# Minibinder variants against cytidylate kinase

Target sequence, from cytidylate kinase: MLITISGLHGTGKSTVGRILAEKLNLDYYSTGNAFRSLAEEYTMSLEEFSKYVETHPHIDKKLDQKIVEMASQNDDLVVESLLSGYLLKNKADYTILLKAPLKTRLQRMMERDETNYQEKLEETKIREESEIARFKELYNINIIDKSLQKNTFNIIINTKNLSIEEVVTKILEIVEKKKSDTT

Starting minibinder sequence: MTIEELVKIFDELFDKVDERYDKLPDIIIQKGNEGSSEDAFNEEPKLEQAEQRLYDILQLIREYQNGNKDEEIKEEIAYQLEILKEFLEQ

Predicted starting complex, target first:
């Protein structure tokens, strides 16, 4: 079973992805795992590699390729990344998009990172605009296009008023219902 | 209008957008459940566009507060808040 989990920062995608993998007895792979793997290939510390990537934009495509390669080598996987649903839509059994309002995402990130609200808002805007521009430039994919989201993701969840456990439960109900129907 | 009055209008619109998100269902799309949340699928992009405008207005507010208190920036804030209000009423 291959599941992709996508979402902007502060939607809970990483935590939901790890818990889903555990409950479904699947492996887990994320953008962070790909980043660490590439840092090792370049023989750099994570700090050194973070600085290197800032001046070497082609590395972003290698990160995405690493995720796609992992999904080609493992049939029982949860893949967590912003672009994985778009790259893997024809292979994945489920493509999941987690959403939350900007205010909710910022509040969740502030509680985790302990930065002030204004600094976090500015960092988030810059990061998200850069990610959107990168995906459009490298893949001709506009990740904010709603028709493309509808054609890419078979599950879209608003997490604003849901706990992590509630999000996981809703996904499991959908996944387990399909398994029952295929008997 | 003072910058304080404009910030109050900003906060009210930000809260209004956030409250409209509360009216969306938790599951917007589910494979094999045709037509579920079709209204949410149409509403959600509108709220995301409103959030982008709120973010851009917040940057103008910060530029005014941290800068030379440029009246042209304050006029732009007021204009963008009115556009956003009209957008949300559609």
């Amino acid at each position: 079973m291959l599941i992709t989990i996508s979402g902007l920062h502060g939607t809970g995608k990483s935590t939901v992805g790890r818990i889903l993998a555990e409950k479904l007895n699947l492996d887990y792979y994320s953008t962070g795992n790909a980043f660490r793997s590439l840092a090792e290939e370049y023989t750099m510390s994570l700090e050194e590699f973070s600085k290197y990537v800032e001046t070497h934009p082609h590395i972003d495509k290698k990160l995405d390729q690493k995720i796609v390669e992992m999904a080609s080598q493992n049939d029982d996987l949860v893949v967590e990344s912003l672009l994985s649903g778009y790259l893997l839509k024809n292979k994945a059994d489920y493509t999941i998009l987690l959403k939350a309002p900007l205010k909710t995402r910022l509040q969740r990130m502030m509680e985790r990172d302990e930065t002030n609200y204004q600094e976090k808002l500015e960092e988030t805007k810059i990061r998200e605009e850069s990610e959107i521009a990168r995906f459009k430039e490298l893949y001709n994919i506009n990740i904010i296009d709603k028709s493309l989201q509808k054609n890419t993701f078979n599950i879209i969840i608003n997490t604003k008023n849901l706990s992590i456990e509630e999000v996981v439960t809703k996904i499991l109900e959908i996944v387990e219902k399909k398994k029952s129907d295929t008997t | 209008m003072t910058i304080e009055e404009l910030v109050k209008i900003f906060d009210e619109l930000f809260d209004k957008v956030d409250e409209r998100y509360d009216k969306l269902p938790d599951i917007i799309i589910q494979k094999g459940n045709e037509g579920s949340s079709e209204d949410a699928f149409n509403e959600e992009p509108k709220l995301e566009q409103a959030e982008q405008r709120l973010y851009d207005i917040l940057q103008l507010i910060r530029e005014y507060q941290n800068g030379n208190k440029d009246e042209e920036i304050k006029e732009e804030i007021a204009y963008q808040l009115e556009i956003l209000k009209e957008f949300l009423e559609q």

All structures and binding effects described here were computed, not measured.

## Glutamate in place of Gln30, aspartate in place of Glu51, and lysines in place of Tyr55 and Leu58

Our model estimated that these four binder mutations diminished binding relative to the starting design, which remained the baseline. Gln30 had contacted target Ile174, Glu51 had hydrogen-bonded to the backbone of target Leu102, and Tyr55 and Leu58 had rested against target Leu121. The variant could not be placed reliably, and no single mutation could be blamed.

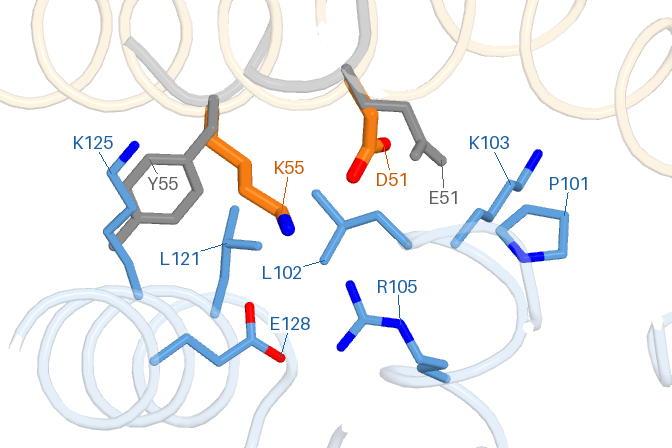
Lysine in place of Tyr55 and aspartate in place of Glu51, overlaid on the baseline pose, with old side chains gray, new ones orange, and target residues including Leu102 and Lys125 blue. Dashes in these pictures mark polar contacts in a single prediction; some don't hold up in repeat predictions, and the text doesn't count them.

## Methionine in place of Lys31

Under this mutation, predicted affinity moved upward, and the design became the baseline. Like the lysine, Met31 touched target Asn154 and shared a backbone hydrogen bond with it, but it also reached target Tyr94 and Lys178. Removing a positive charge from the binder's loop near that target lysine may have helped, independently of the added packing.

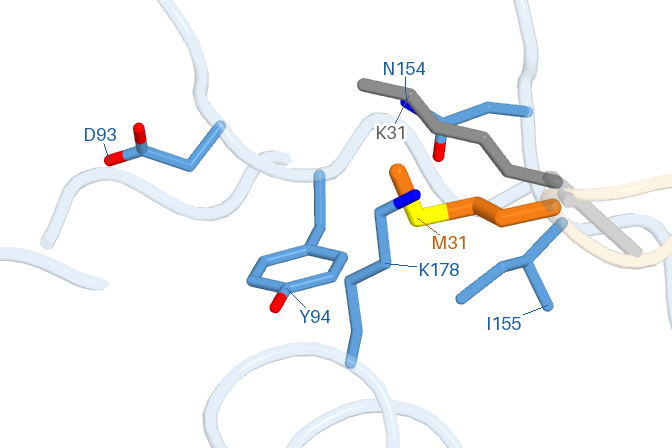
Methionine in place of Lys31, with target Tyr94, Asn154 and Lys178.

## Glutamate in place of Phe41

Predicted binding deteriorated after this mutation, which was not kept. Phe41, in the binder's second helix, had lain against target Lys146 and Lys150. Although glutamate complements their charge, no dependable pose emerged, suggesting that nonpolar contact with the lysines' hydrocarbon stems suited this position better.

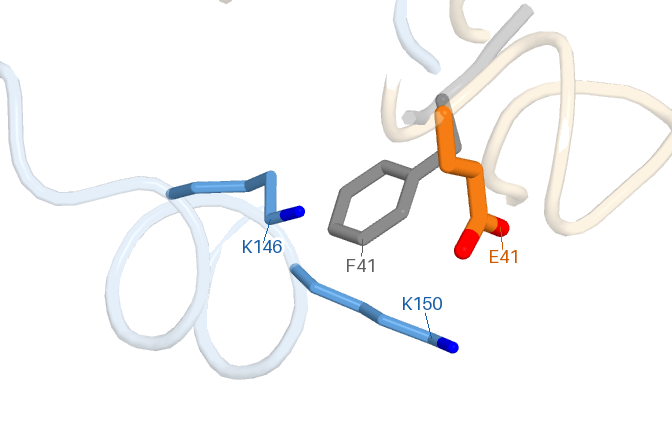
Glutamate in place of Phe41, overlaid on the baseline pose beside target Lys146 and Lys150.

## Methionine in place of Ile27, leucine in place of Ile29, glutamine in place of Glu44 and threonine in place of Tyr55

This variant was modelled as a much weaker binder and was set aside. The loop isoleucines had contacted target residues including Ile156 and Lys170, Glu44 had paired with target Lys99, and Tyr55 had lain against target Leu102 and Leu121 while hydrogen-bonding to Tyr117. The new arrangement was uncertain, and the individual effects could not be separated.

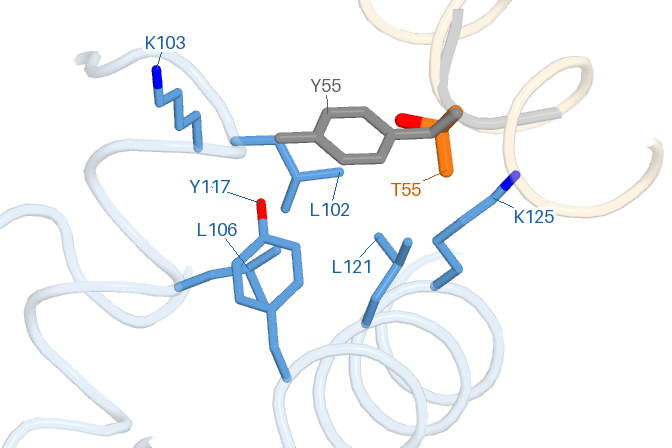
Threonine in place of Tyr55, overlaid on the baseline pose beside target Leu102, Tyr117 and Leu121.

## Asparagine in place of Glu51

The predicted result of this mutation was a large loss of binding, so the baseline stood. Glu51 had sat against target Pro101 and hydrogen-bonded to the backbone of target Leu102 and Lys103. The variant had no well-defined pose, perhaps because a shorter, neutral side chain could not replace a carboxylate reaching those backbone amides.

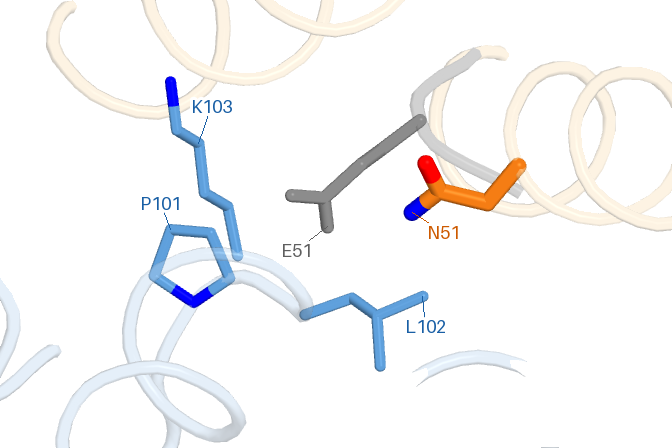
Asparagine in place of Glu51, with target Pro101, Leu102 and Lys103.

## Glutamate in place of Asp18, leucine in place of Ile28, and valines in place of Ile29 and Glu51

These mutations gave a worse predicted binder with an uncertain pose and were dropped. Asp18 had formed a salt bridge with target Lys160, and the isoleucines had paired backbone to backbone with target Ile156. Valine cannot make the side-chain hydrogen bonds of binder Glu51, a plausible contribution that this design did not isolate.

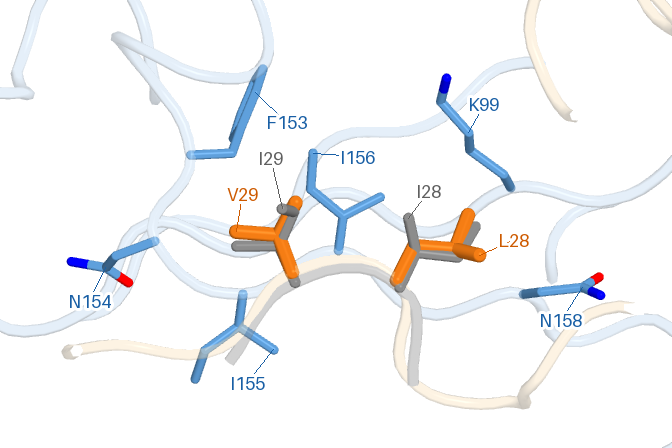
Valine in place of Ile29 and leucine in place of Ile28, with target Asn154, Ile156 and Asn158.

## Phenylalanine in place of Leu58

Our model estimated that this mutation boosted binding, and it was carried forward. Leu58 had only grazed target Leu121, whereas the larger ring lay against target Gln118, Leu121 and Glu122, probably covering that helix more fully. Binder Phe14 also gained contact with target Leu102, Leu106 and Tyr117.

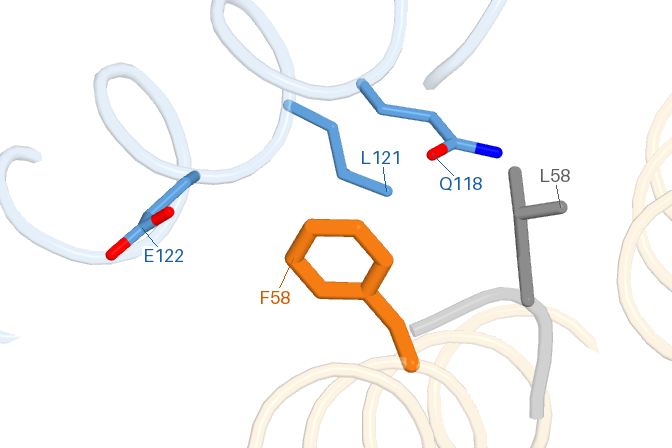
Phenylalanine in place of Leu58, with target Gln118, Leu121 and Glu122.

## Tyrosine in place of Phe14, prolines in place of Asp22 and Asp26, and glutamine in place of Glu44

Under these mutations, predicted affinity fell sharply, and the baseline was retained. Phe14 had occupied the patch around target Leu102, Asp22 and Glu44 had paired with target lysines, and Asp26 had shared a backbone hydrogen bond with target Asn158. Proline lacks an amide hydrogen and may have distorted the binder's first helix or loop, but no reliable pose was available to check this.

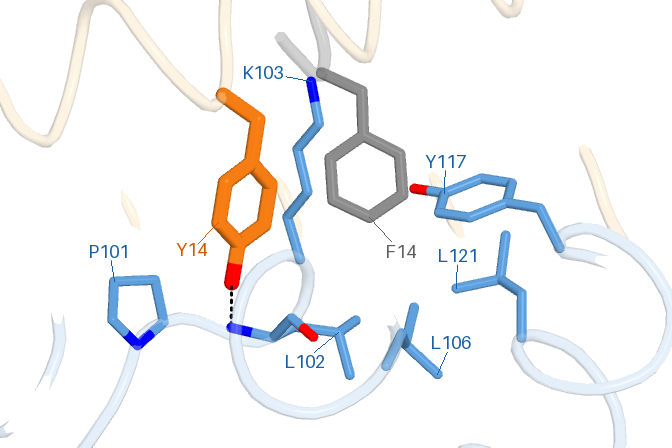
Tyrosine in place of Phe14, with target Leu102, Lys103, Leu106 and Tyr117.

## Aspartate in place of Glu34

Predicted binding remained comparable after this mutation, which was not adopted. Neither residue made steady contact with the target, so shortening this loop side chain while keeping its charge apparently mattered little.

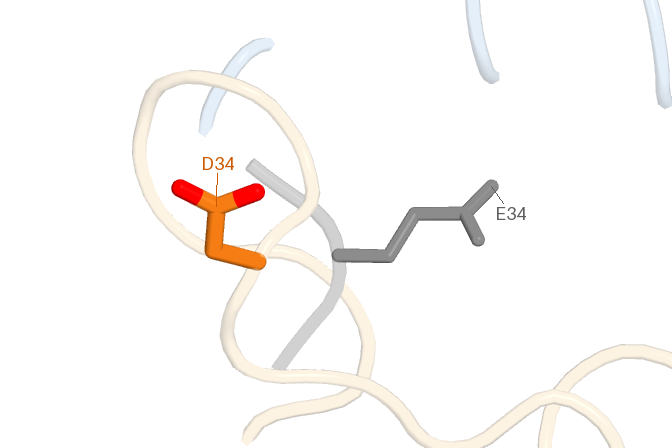
Aspartate in place of Glu34, with the baseline binder overlaid on the new pose and no target residue close enough to draw.

## Lysine in place of Tyr55

Modelled with the target, this variant appeared to be a stronger binder and became the baseline. Tyr55 had rested against target Leu121, Lys125 and Glu129. Lys55 contacted target Leu102 and Lys125 and formed a salt bridge with target Glu128, a likely source of the gain. Nearby, binder Gln52 gained a hydrogen bond to target Glu129, and binder Asp56 paired with target Lys125. The same mutation had been part of the first, unfavorable combination, showing that a group can conceal a useful member.

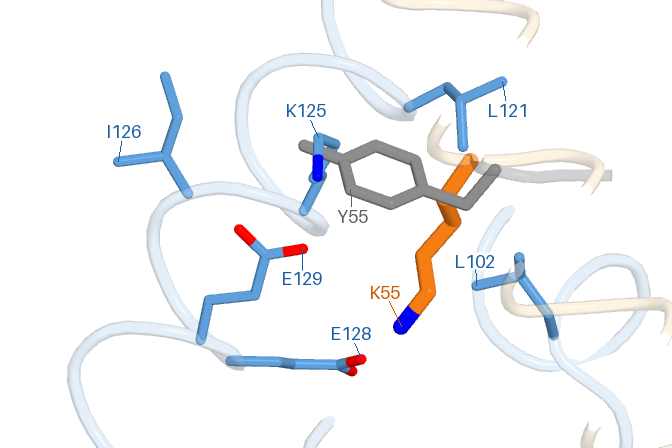
Lysine in place of Tyr55, with target Leu102, Lys125, Glu128 and Glu129.

## Glutamine in place of Glu44

The expected result of this mutation alone was essentially no change in binding, and Glu44 stayed. Its salt bridges with target Lys99 and Lys146 gave way to glancing contact with target Lys99 and Asn158. Those charge pairs therefore seemed dispensable, although new contact between binder Phe41 and target Lys146 may have compensated.

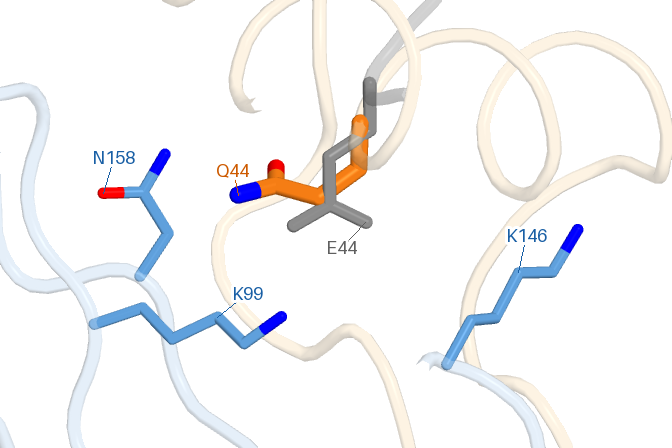
Glutamine in place of Glu44, with target Lys99, Lys146 and Asn158.

## Methionines in place of Ile29 and Glu44, lysine in place of Phe41 and aspartate in place of Glu51

This combination gave a far worse predicted binder and was discarded. Its pose was unresolved, leaving the fate of contacts with target Ile156 and Lys99 unknown. Binder Lys41 may have been repelled by target Lys150, or Asp51 may have fallen short of the backbone of target Leu102, but neither was tested alone.

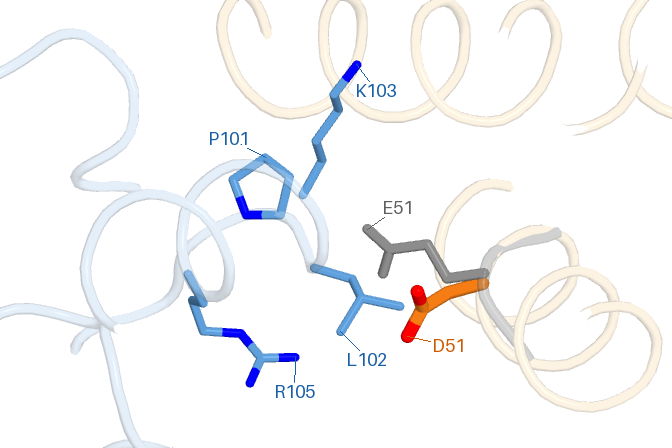
Aspartate in place of Glu51, overlaid on the baseline pose beside target Pro101, Leu102 and Lys103.

## Threonine in place of Met31

Our model estimated that this mutation left binding about the same, and Met31 was kept. Thr31 lost contact with target Tyr94, Ile155, Ile174 and Lys178, but preserved the backbone pairing with target Asn154 and added a side-chain hydrogen bond to that backbone. Methionine's broader packing thus appeared replaceable.

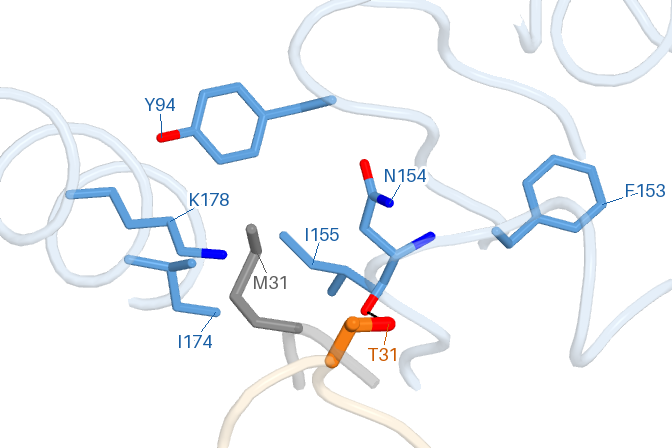
Threonine in place of Met31, with target Tyr94, Asn154, Ile174 and Lys178.

## Tyrosine in place of Gly32

Under this mutation, predicted affinity dropped steeply, and the baseline was unchanged. Gly32 had no persistent target contact and the variant had no trustworthy pose, so contacts did not explain the loss. The loop may need a backbone shape that glycine adopts more readily.

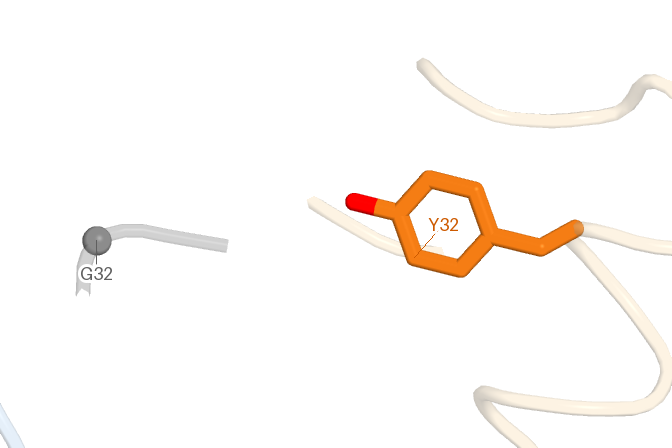
Tyrosine in place of Gly32, overlaid on the baseline pose with no target residue close enough to draw.

## Proline in place of Glu48

Computed binding deteriorated after this mutation, which was not retained. Glu48 had formed salt bridges with target Lys99 and Lys146, whereas Pro48 made no lasting contact. Lost charge pairing and strain from proline within the binder's second helix could each have contributed.

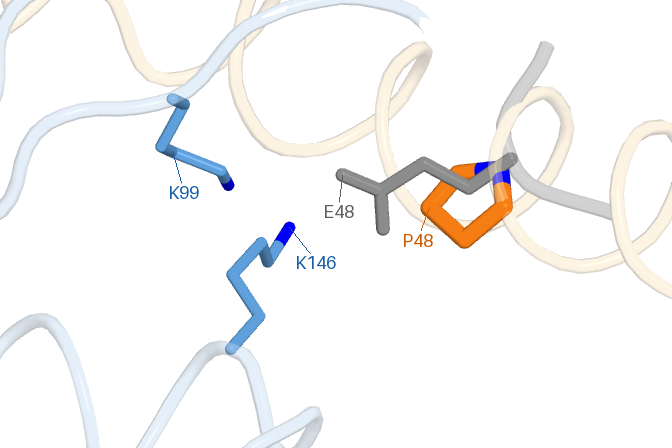
Proline in place of Glu48, with target Lys99 and Lys146.

## Tyrosine in place of Asp15, isoleucine in place of Tyr21, lysine in place of Gln52 and histidine in place of Phe58

This variant was modelled as a much weaker binder and was not pursued. Asp15 had paired with target Lys103, Tyr21 had covered target Pro101, Gln52 had hydrogen-bonded to target Glu129, and Phe58 had lain over target Leu121. With both binding helices altered and no credible pose, the cause could not be narrowed down.

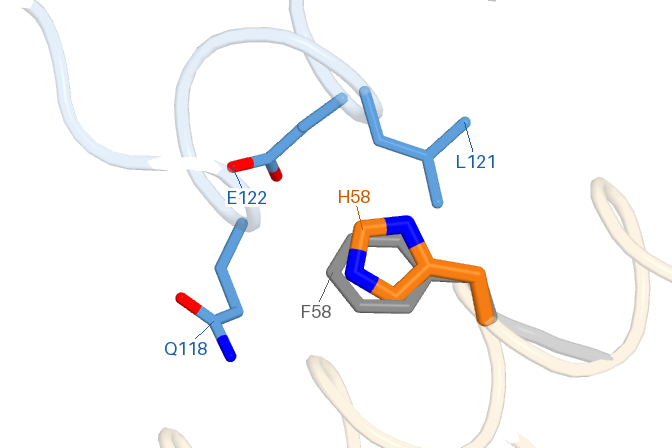
Histidine in place of Phe58, overlaid on the baseline pose beside target Gln118, Leu121 and Glu122.

## Glutamate in place of Phe58

The predicted result of this mutation was a loss of binding, so Phe58 stayed. Glu58 still touched target Leu121 but gave up the ring's packing against target Gln118 and Glu122, and placed a negative charge near the latter. Reduced coverage and repulsion probably both counted against it.

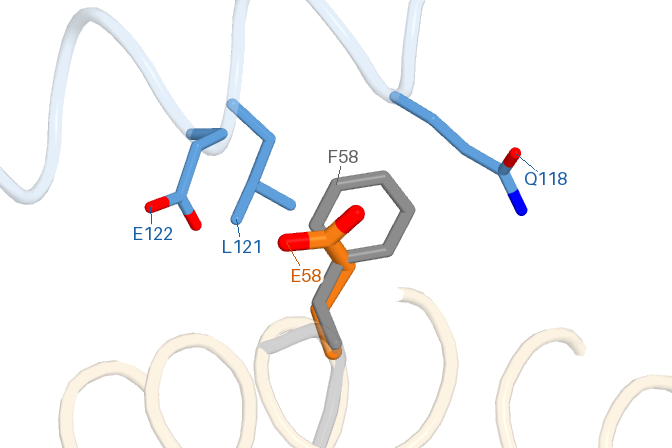
Glutamate in place of Phe58, with target Gln118, Leu121 and Glu122.

## Asparagine in place of Asp26, methionine in place of Phe41, phenylalanine in place of Glu44 and arginine in place of Lys55

These mutations gave a better predicted binder, and all were kept. Asn26 preserved the backbone pairing with target Asn158 and added hydrogen bonds to the backbone of target Asn158 and Lys160. Met41 touched target Lys150 more lightly than the ring had, while Phe44 traded salt bridges for packing against target Lys99 and Asn158. Arg55 retained the salt bridge with target Glu128 and added a hydrogen bond to target Thr124, despite the like charge of nearby target Arg105. The gain could not be assigned to any one mutation.

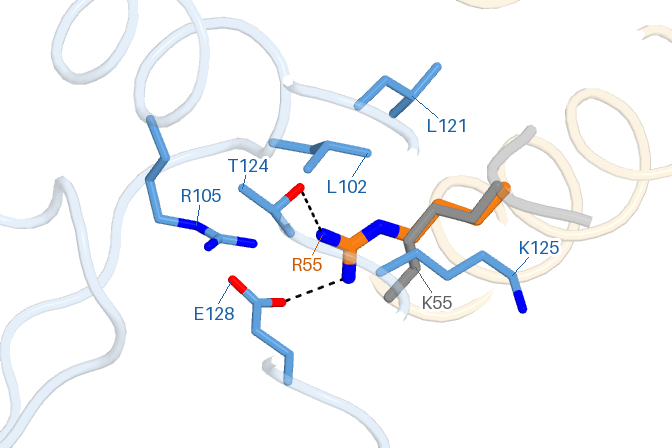
Arginine in place of Lys55, with target Arg105, Thr124, Lys125 and Glu128.

## The final design and the target's preferences

The last design was the best overall, with a confidently modelled interface and far better predicted binding than the start. It carried the new residues Asn26, Met31, Met41, Phe44, Arg55 and Phe58.

Final minibinder sequence: MTIEELVKIFDELFDKVDERYDKLPNIIIQMGNEGSSEDAMNEFPKLEQAEQRLRDIFQLIREYQNGNKDEEIKEEIAYQLEILKEFLEQ

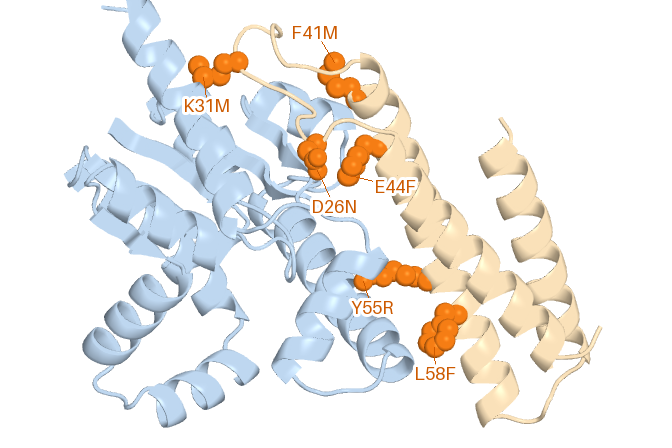
The final complex, with the target pale blue, the binder pale orange, and side chains that differ from the start as orange spheres.

The predictions favored a binder whose loop, at positions 26 to 31, paired backbone to backbone with target Asn154, Ile156 and Asn158, with methionine or threonine rather than lysine at 31. The first helix supplied aromatic Phe14 and Tyr21 against target Leu102 and Pro101, and aspartates facing target Lys103 and Lys160, though these were never varied singly.

On the binder's second helix, the predictions favored glutamate at 48 facing target Lys99, glutamate at 51 reaching the backbone of target Leu102, a long positive side chain at 55 for target Glu128, and phenylalanine at 58 over target Leu121. Position 44 did not appear to need a charge. The predictions argued against glutamate at binder positions 41 and 58, proline at 48, a shorter side chain at 51, and a bulky residue in place of Gly32.